User: What is the target, and where does the binder sit on it?
The target sequence is: MLKAERHKYILGKLKEDSRVITTDLAMHLDLSEDTIRRDLNELNGKKFLKKVYGGGIQITDNHPTIFDFIITSEDEKIKIATKALPLLHDGQVIIMSGGSTNLVFAKLIPPSLRATIYTYSLRIAMQLSQHPNIDIIFIGGKMQKNAMVTIGMDVIKVVSKIKADICFIGASGINIQQGLTEIDYEVSIVKKAMMEASDKVVTMFACNKLNTKVPHVVCELSQLSTIVTDLNPKDPRLDEYWKSGVSIL
The starting binder, a nanobody, is: QVQLQESGGGLVAAGGSLRLSCAASGNISRLLLMGWYRQAPGKERELVASIIIEGYAHYADSVKGRFTISRDNAKNTVYLAMASLKPEDTAVYYCAASKELISVALWDKPDEYDYWGQGTQVTVSS

Backbone model:
Amino acid sequence: MLKAERHKYILGKLKEDSRVITTDLAMHLDLSEDTIRRDLNELNGKKFLKKVYGGGIQITDNHPTIFDFIITSEDEKIKIATKALPLLHDGQVIIMSGGSTNLVFAKLIPPSLRATIYTYSLRIAMQLSQHPNIDIIFIGGKMQKNAMVTIGMDVIKVVSKIKADICFIGASGINIQQGLTEIDYEVSIVKKAMMEASDKVVTMFACNKLNTKVPHVVCELSQLSTIVTDLNPKDPRLDEYWKSGVSIL
Amino acid sequence: QVQLQESGGGLVAAGGSLRLSCAASGNISRLLLMGWYRQAPGKERELVASIIIEGYAHYADSVKGRFTISRDNAKNTVYLAMASLKPEDTAVYYCAASKELISVALWDKPDEYDYWGQGTQVTVSS
């Protein structure tokens, strides 16, 4: 593929999605991440995009705050994922949802872990495909393209037959009254099935998800085993969450 | 635009100790991964240890229990404390870094690191 064709693809994807992610581009184009990084540097120098950590964002008006916020939150996700690593043990059967926090978590899993991981997330499955000791099972089905996850009855049928030790569910929002919430209805149904298939339910999210709501309830706080955030567990913002009986890390 | 400078190498007797340092300068914000590689004569460059900004570290099997990696994020410096040194630890030690989060399963792949130091020689005499 010619460089001009790669750059046209990158800019087209940026226009469609308002952002591009280095790992996603490398995957889609079947190229090294170094090649994509060089392309993004060149496009940024020509002012066709703004290069940020892990990708590029659209140069639109003077209000790029949403994308700056998203990129800055990766440091928070590393902190969250690192806290969650002790929950992993050899021999576990694990279910992982999609989402950027779970993707960071997947990147941090030690090569020595011997486990079985089911996922309906294409990104998680790809991330774990090179892990030397994880038996990765990708659950196929209809692709929800925005999140690159599978959805629908095919996924629910497989998930419902799993007896997992632990699942890791990302959050679109969490609050005292409604519990864990999800913005996409069909994804919420898969997450409910994950929770029901698992002995322990762990949710990982940055503190900006606290006291927020989105339309589709996944579960009440009492159905969670562990919450993992970037906050100190003694932070007063977590006091009402502790009262639900959930463990917080 | 990131420069890595190693120090602390030298000659040491077997069983001895050394502490390597690597200071980063230039556009050093968000150095998420820092680590140490080594290359003995006639051998490929191999991972010794790497550490992310949150302090999570991974070590090669050959150095576990003898070497300790740490970092000082305020100084943008990574350290390698080497104890119980053996003649087979003789190599040029290179500092490496990345501004991107790399899967731990790939930390042993030199091509995944964006920045490299010039190296510092460690020689362990019998």

Advisor: The target is the HTH-type transcriptional repressor GlcR, or possibly one domain of it. The site spans helical residues from Glu74 to Leu85 and from Val104 to Leu108, along with Gln127, Gln130 and the loop residues Ile109 to Pro111, His131 and Pro132. Numbering is sequential along each chain rather than following an antibody scheme. All structures and binding effects here are computed, not measured. Each mutant is compared with the baseline, the best design so far.

User: What does p.Tyr56Lys do in the nanobody's CDR2?

Advisor: It is predicted to be strongly deleterious. Tyr56 rests against the target's Leu85, whereas the lysine mutant cannot be placed reliably. A flexible, charged chain is probably a poor substitute for an aromatic ring on this hydrophobic spot.

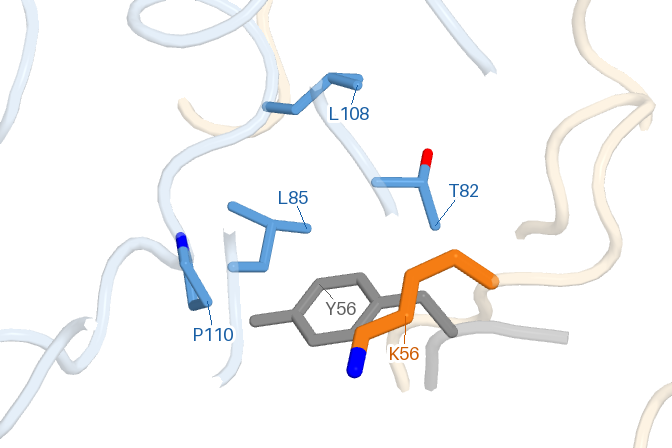
p.Tyr56Lys near the target's Leu85 and Leu108, with the old side chain gray, the new one orange and target residues blue. In every panel, a dashed line is a polar contact in that particular model; the discussion ignores those that don't recur across predictions.

User: And p.Val104Asn, in CDR3?

Advisor: Predicted binding weakens sharply. The binder's Val104 pairs backbone to backbone with the target's Lys107 and lies against Leu108 and Pro111. With asparagine, no dependable binding arrangement emerges, plausibly because a polar amide suits those nonpolar neighbors badly.

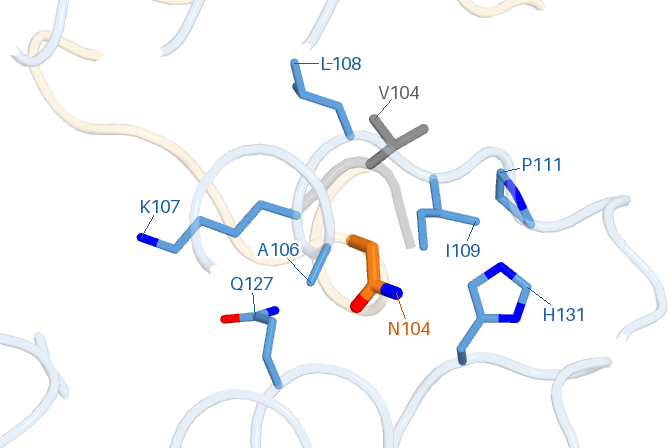
p.Val104Asn overlaid on the earlier pose, near the target's Lys107, Leu108 and Pro111.

User: What about p.Ser103Tyr next door?

Advisor: This is predicted to weaken binding. Ser103 touches the target's Lys107 and hydrogen-bonds to its backbone and to Gln127. Tyrosine trades those bonds for one to the His131 backbone and spreads across Lys107, Gln127, Gln130 and His131, while the binder's Ala105 gains contact with Pro111. The wider footprint apparently does not pay for fitting in a bulky ring.

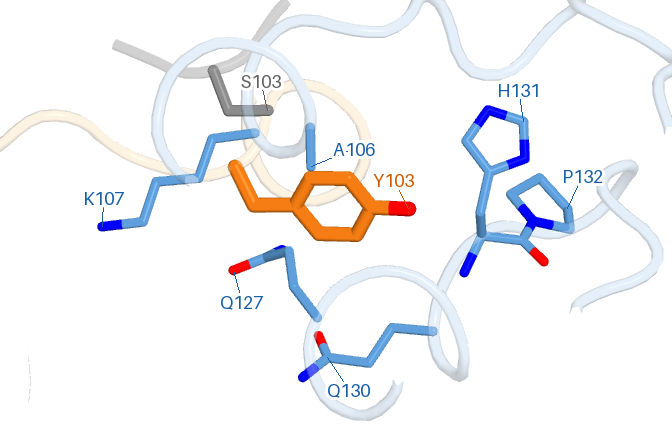
p.Ser103Tyr with the target's Lys107, Gln127, Gln130 and His131.

User: How does p.Lys99Arg fare in CDR3?

Advisor: The prediction is neutral, so the baseline keeps lysine. Lys99 has no stable partner on the target, and arginine only grazes His28. Elsewhere, the binder's Tyr56 gains a hydrogen bond to the Leu108 backbone, while Ser103 loses its bond to the Lys107 backbone. Exchanging positive residues at the periphery seems to matter little.

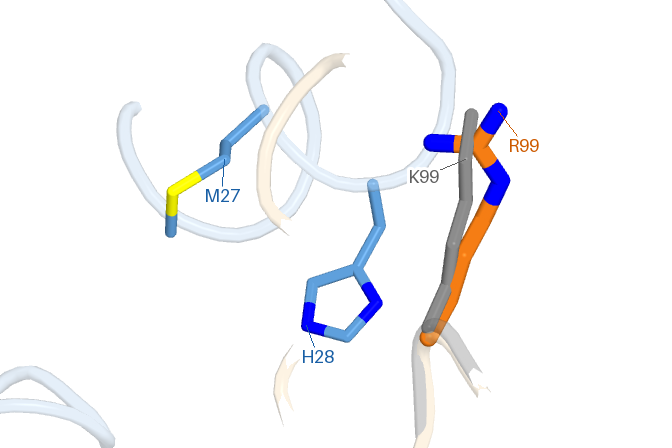
p.Lys99Arg near the target's Met27 and His28, with the old binder overlaid on the new pose.

User: What happens with p.His58Asn in CDR2?

Advisor: It is predicted to be deleterious. His58 leans on the target's Pro111, which asparagine scarcely reaches. The nanobody shifts, and its Ser103 loses the bond to the Lys107 backbone. The histidine ring may help position the binder by offering proline a flat face.

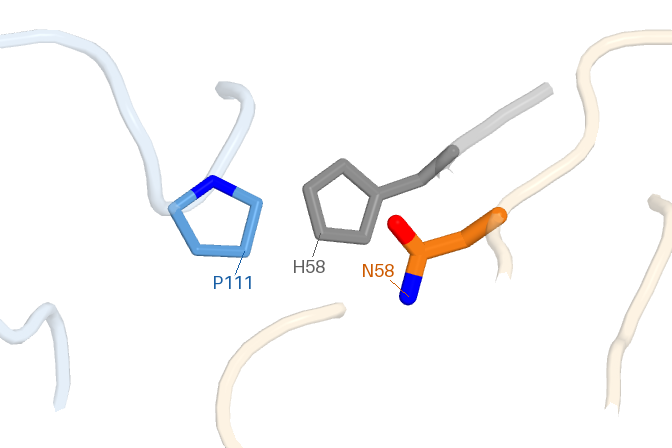
p.His58Asn beside the target's Pro111.

User: And p.Ser103Pro?

Advisor: Proline is predicted to be beneficial, and this mutant becomes the baseline. It sits against the target's Lys107 and Gln127 without serine's hydrogen bonds, so the contacts alone do not explain the gain. Proline restricts backbone motion and may hold CDR3 in a shape suited to binding.

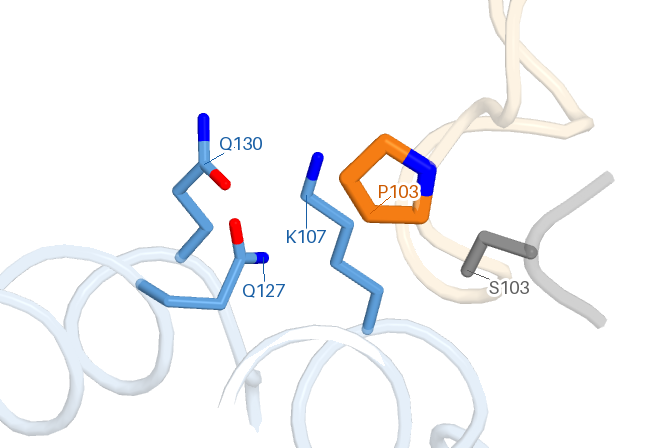
p.Ser103Pro with the target's Lys107, Gln127 and Gln130.

User: What does p.Arg30Ser do in CDR1?

Advisor: The substitution is predicted to weaken binding. In the baseline, Arg30 forms salt bridges with the target's Glu74 and Asp75. Serine, short and uncharged, touches Met27 instead, which suggests that the acidic patch rewards a long, positive partner.

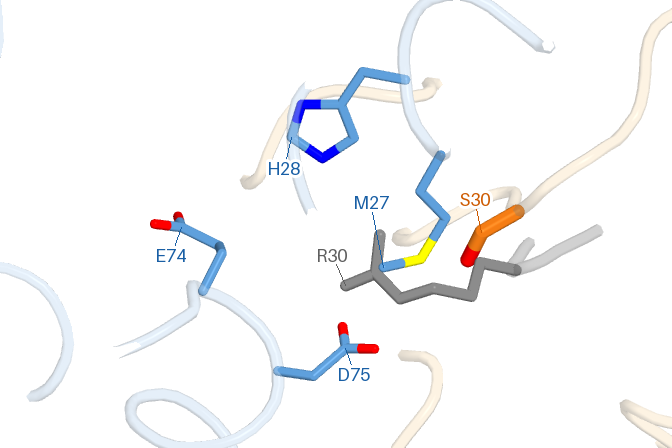
p.Arg30Ser near the target's Met27, Glu74 and Asp75.

User: How about p.Tyr56Arg?

Advisor: A large loss of binding is predicted. Like tyrosine, arginine contacts the target's Leu85, and the binder's Leu32 and Glu100 pick up contacts with Met27 and His28, respectively. Reaching Leu85 is evidently not enough: as with lysine, the likely problem is a charged chain replacing a ring on a nonpolar surface.

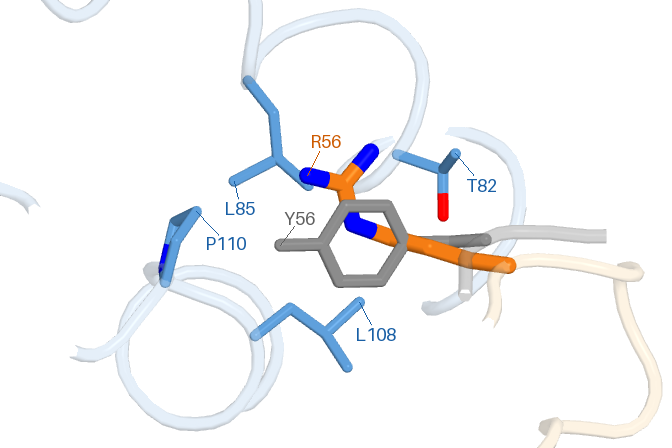
p.Tyr56Arg with the target's Thr82, Leu85 and Leu108.

User: What is the effect of p.Glu54Thr in CDR2?

Advisor: It is predicted to strengthen binding and joins Pro103 in the baseline. Glu54 lies against the target's Ile78 and Lys79. Threonine keeps those contacts and also nestles against Thr82, hydrogen-bonding to it, while the binder's Ser29 gains a bond to the Met27 backbone. A compact side chain with a methyl and a hydroxyl seems to match this partly polar helix face.

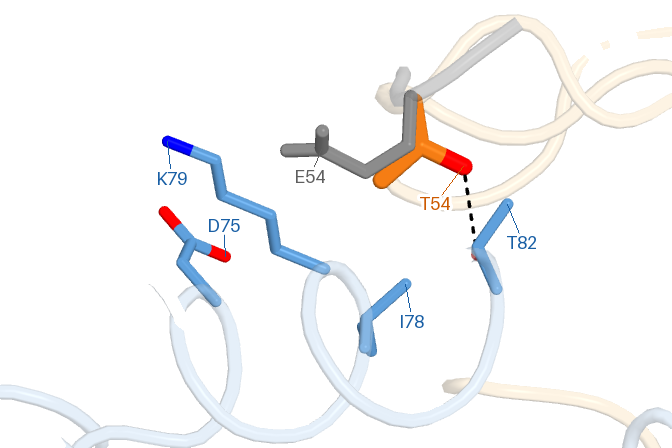
p.Glu54Thr against the target's Ile78, Lys79 and Thr82.

User: And p.Thr54Tyr at that position?

Advisor: Tyrosine is predicted to be highly deleterious. It still meets the target's Ile78 and Lys79 and extends to Asp75, but loses both the packing and the hydrogen bond with Thr82. Its hydroxyl probably sits too far out to stand in for threonine's.

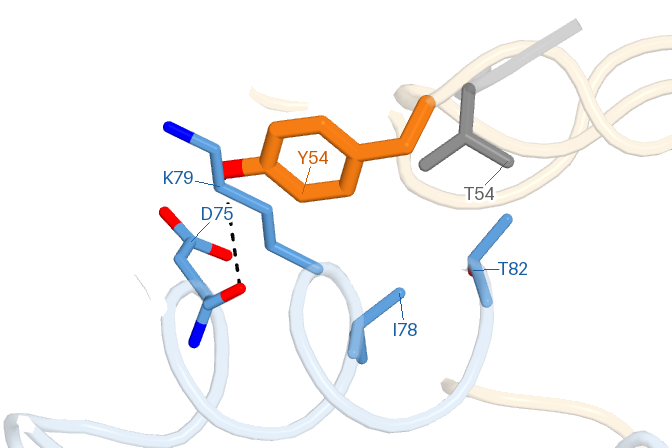
p.Thr54Tyr with the target's Asp75, Ile78, Lys79 and Thr82.

User: What about p.Ala105Val in CDR3?

Advisor: This one is predicted to be beneficial, so the baseline now carries Thr54, Pro103 and Val105. Alanine only brushes the target's Pro111, Gln130, His131 and Pro132, whereas valine settles against Pro111 and His131. Its extra methyl groups likely fill space between these loops, outweighing a lost contact between the binder's Arg30 and the target's Met27.

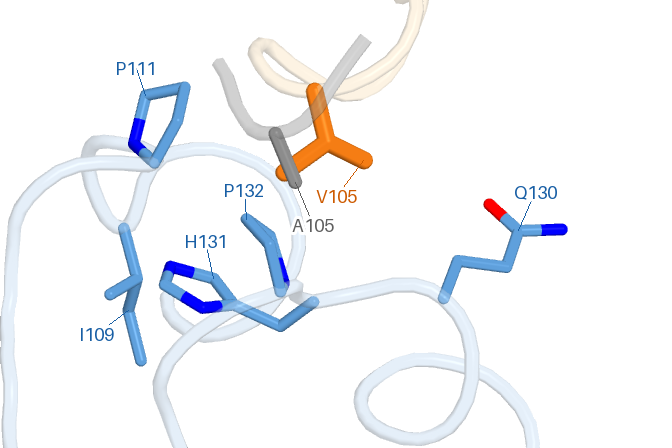
p.Ala105Val among the target's Pro111, Gln130, His131 and Pro132.

User: How does p.Tyr56Lys behave on this baseline?

Advisor: Again, it is predicted to weaken binding greatly. Here Tyr56 both covers the target's Leu85 and hydrogen-bonds to the Leu108 backbone. Lysine retains only the Leu85 contact, and the nanobody moves. The gains elsewhere do not appear to make tyrosine dispensable.

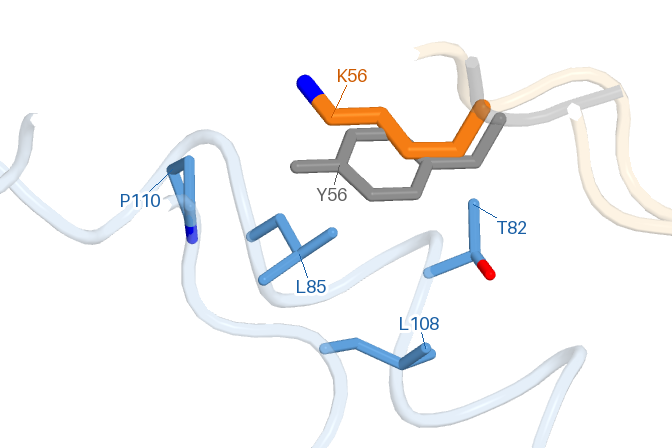
p.Tyr56Lys near the target's Thr82, Leu85, Leu108 and Pro110.

User: What does the reversion p.Pro103Ser do?

Advisor: It is predicted to be strongly deleterious. Proline simply packs against the target's Lys107 and Gln127, while serine restores the hydrogen bonds to the Lys107 backbone and Gln127. That serine still fares much worse supports the inference that loop shape matters more here than those bonds.

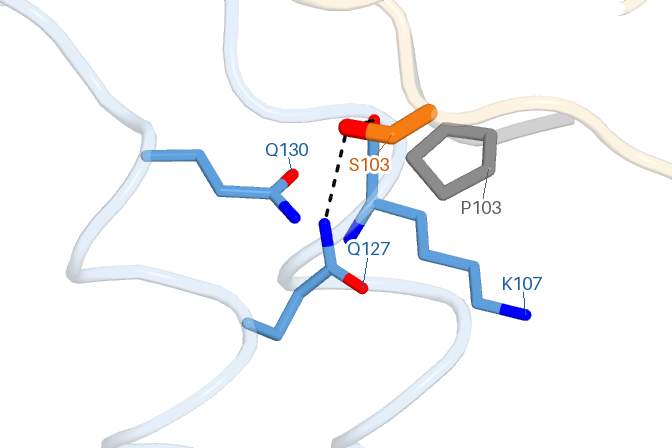
p.Pro103Ser near the target's Lys107 and Gln127, with the old binder overlaid on the new pose.

User: And p.Thr54Leu?

Advisor: Predicted binding falls steeply. Leucine keeps threonine's contacts with the target's Ile78 and Lys79, but neither touches Thr82 nor bonds to it. The binder's Leu32 also loses contact with Ile78. Leucine lacks a hydroxyl, and its bulk may disturb the neighboring fit.

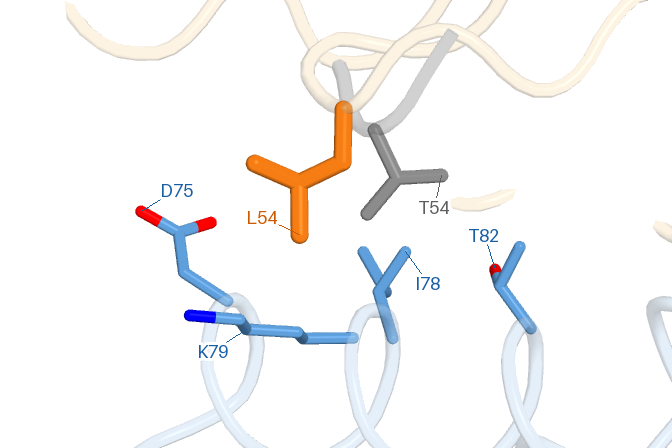
p.Thr54Leu with the target's Ile78, Lys79 and Thr82.

User: How does p.Pro103Thr compare?

Advisor: Threonine is predicted to weaken binding. Like proline it touches the target's Lys107, and it adds serine-like hydrogen bonds to that residue's backbone and to Gln127. The binder's Tyr56 also gains packing against Leu108. These contacts do not account for the loss, which may again reflect the absence of proline's constraint.

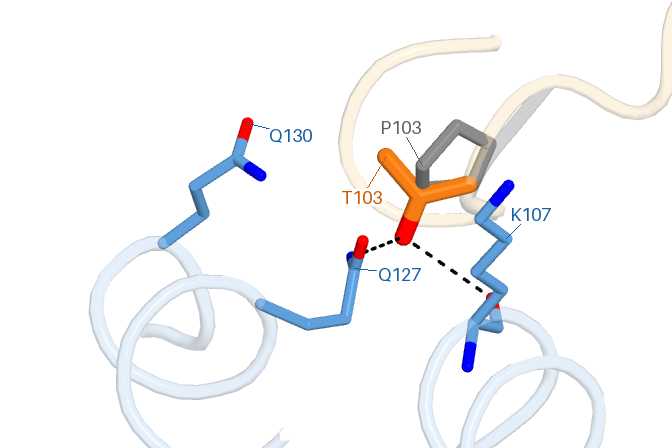
p.Pro103Thr near the target's Lys107 and Gln127, with the old binder overlaid on the new pose.

User: Which design comes out best overall?

Advisor: It is p.Glu54Thr + p.Ser103Pro + p.Ala105Val, predicted to bind far better than the starting nanobody, with a confidently modelled interface.
Its sequence is: QVQLQESGGGLVAAGGSLRLSCAASGNISRLLLMGWYRQAPGKERELVASIIITGYAHYADSVKGRFTISRDNAKNTVYLAMASLKPEDTAVYYCAASKELIPVVLWDKPDEYDYWGQGTQVTVSS

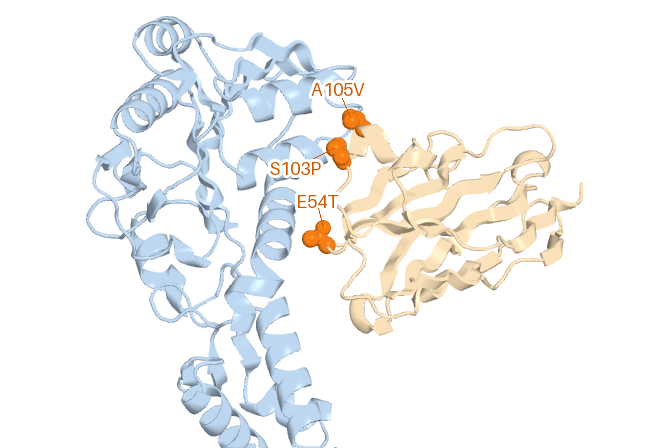
The final complex, with the target pale blue, the binder pale orange and side chains that differ from the start as orange spheres.

User: What does this target want from a binder?

Advisor: The predictions favor close nonpolar packing with a few well-placed polar contacts. In CDR1, that includes positive Arg30 facing the target's Glu74 and Asp75. In CDR2, they favor compact Thr54 bonding to Thr82, aromatic Tyr56 over Leu85, and the His58 ring against Pro111. In CDR3, they favor rigid Pro103 beside Lys107 and Gln127, with hydrophobic Val104 and Val105 against Leu108, Pro111 and His131. The binder's Leu32, Ile52 and Leu101 add packing around the target's Ile78, Val104, Lys107 and Leu108, though no mutant tests them.

In the binder, the predictions argue against losing the charge at 30, large side chains at 54, positive residues at 56, and asparagine at 58 or 104. At 103, they disfavor giving up proline, even for residues that add hydrogen bonds.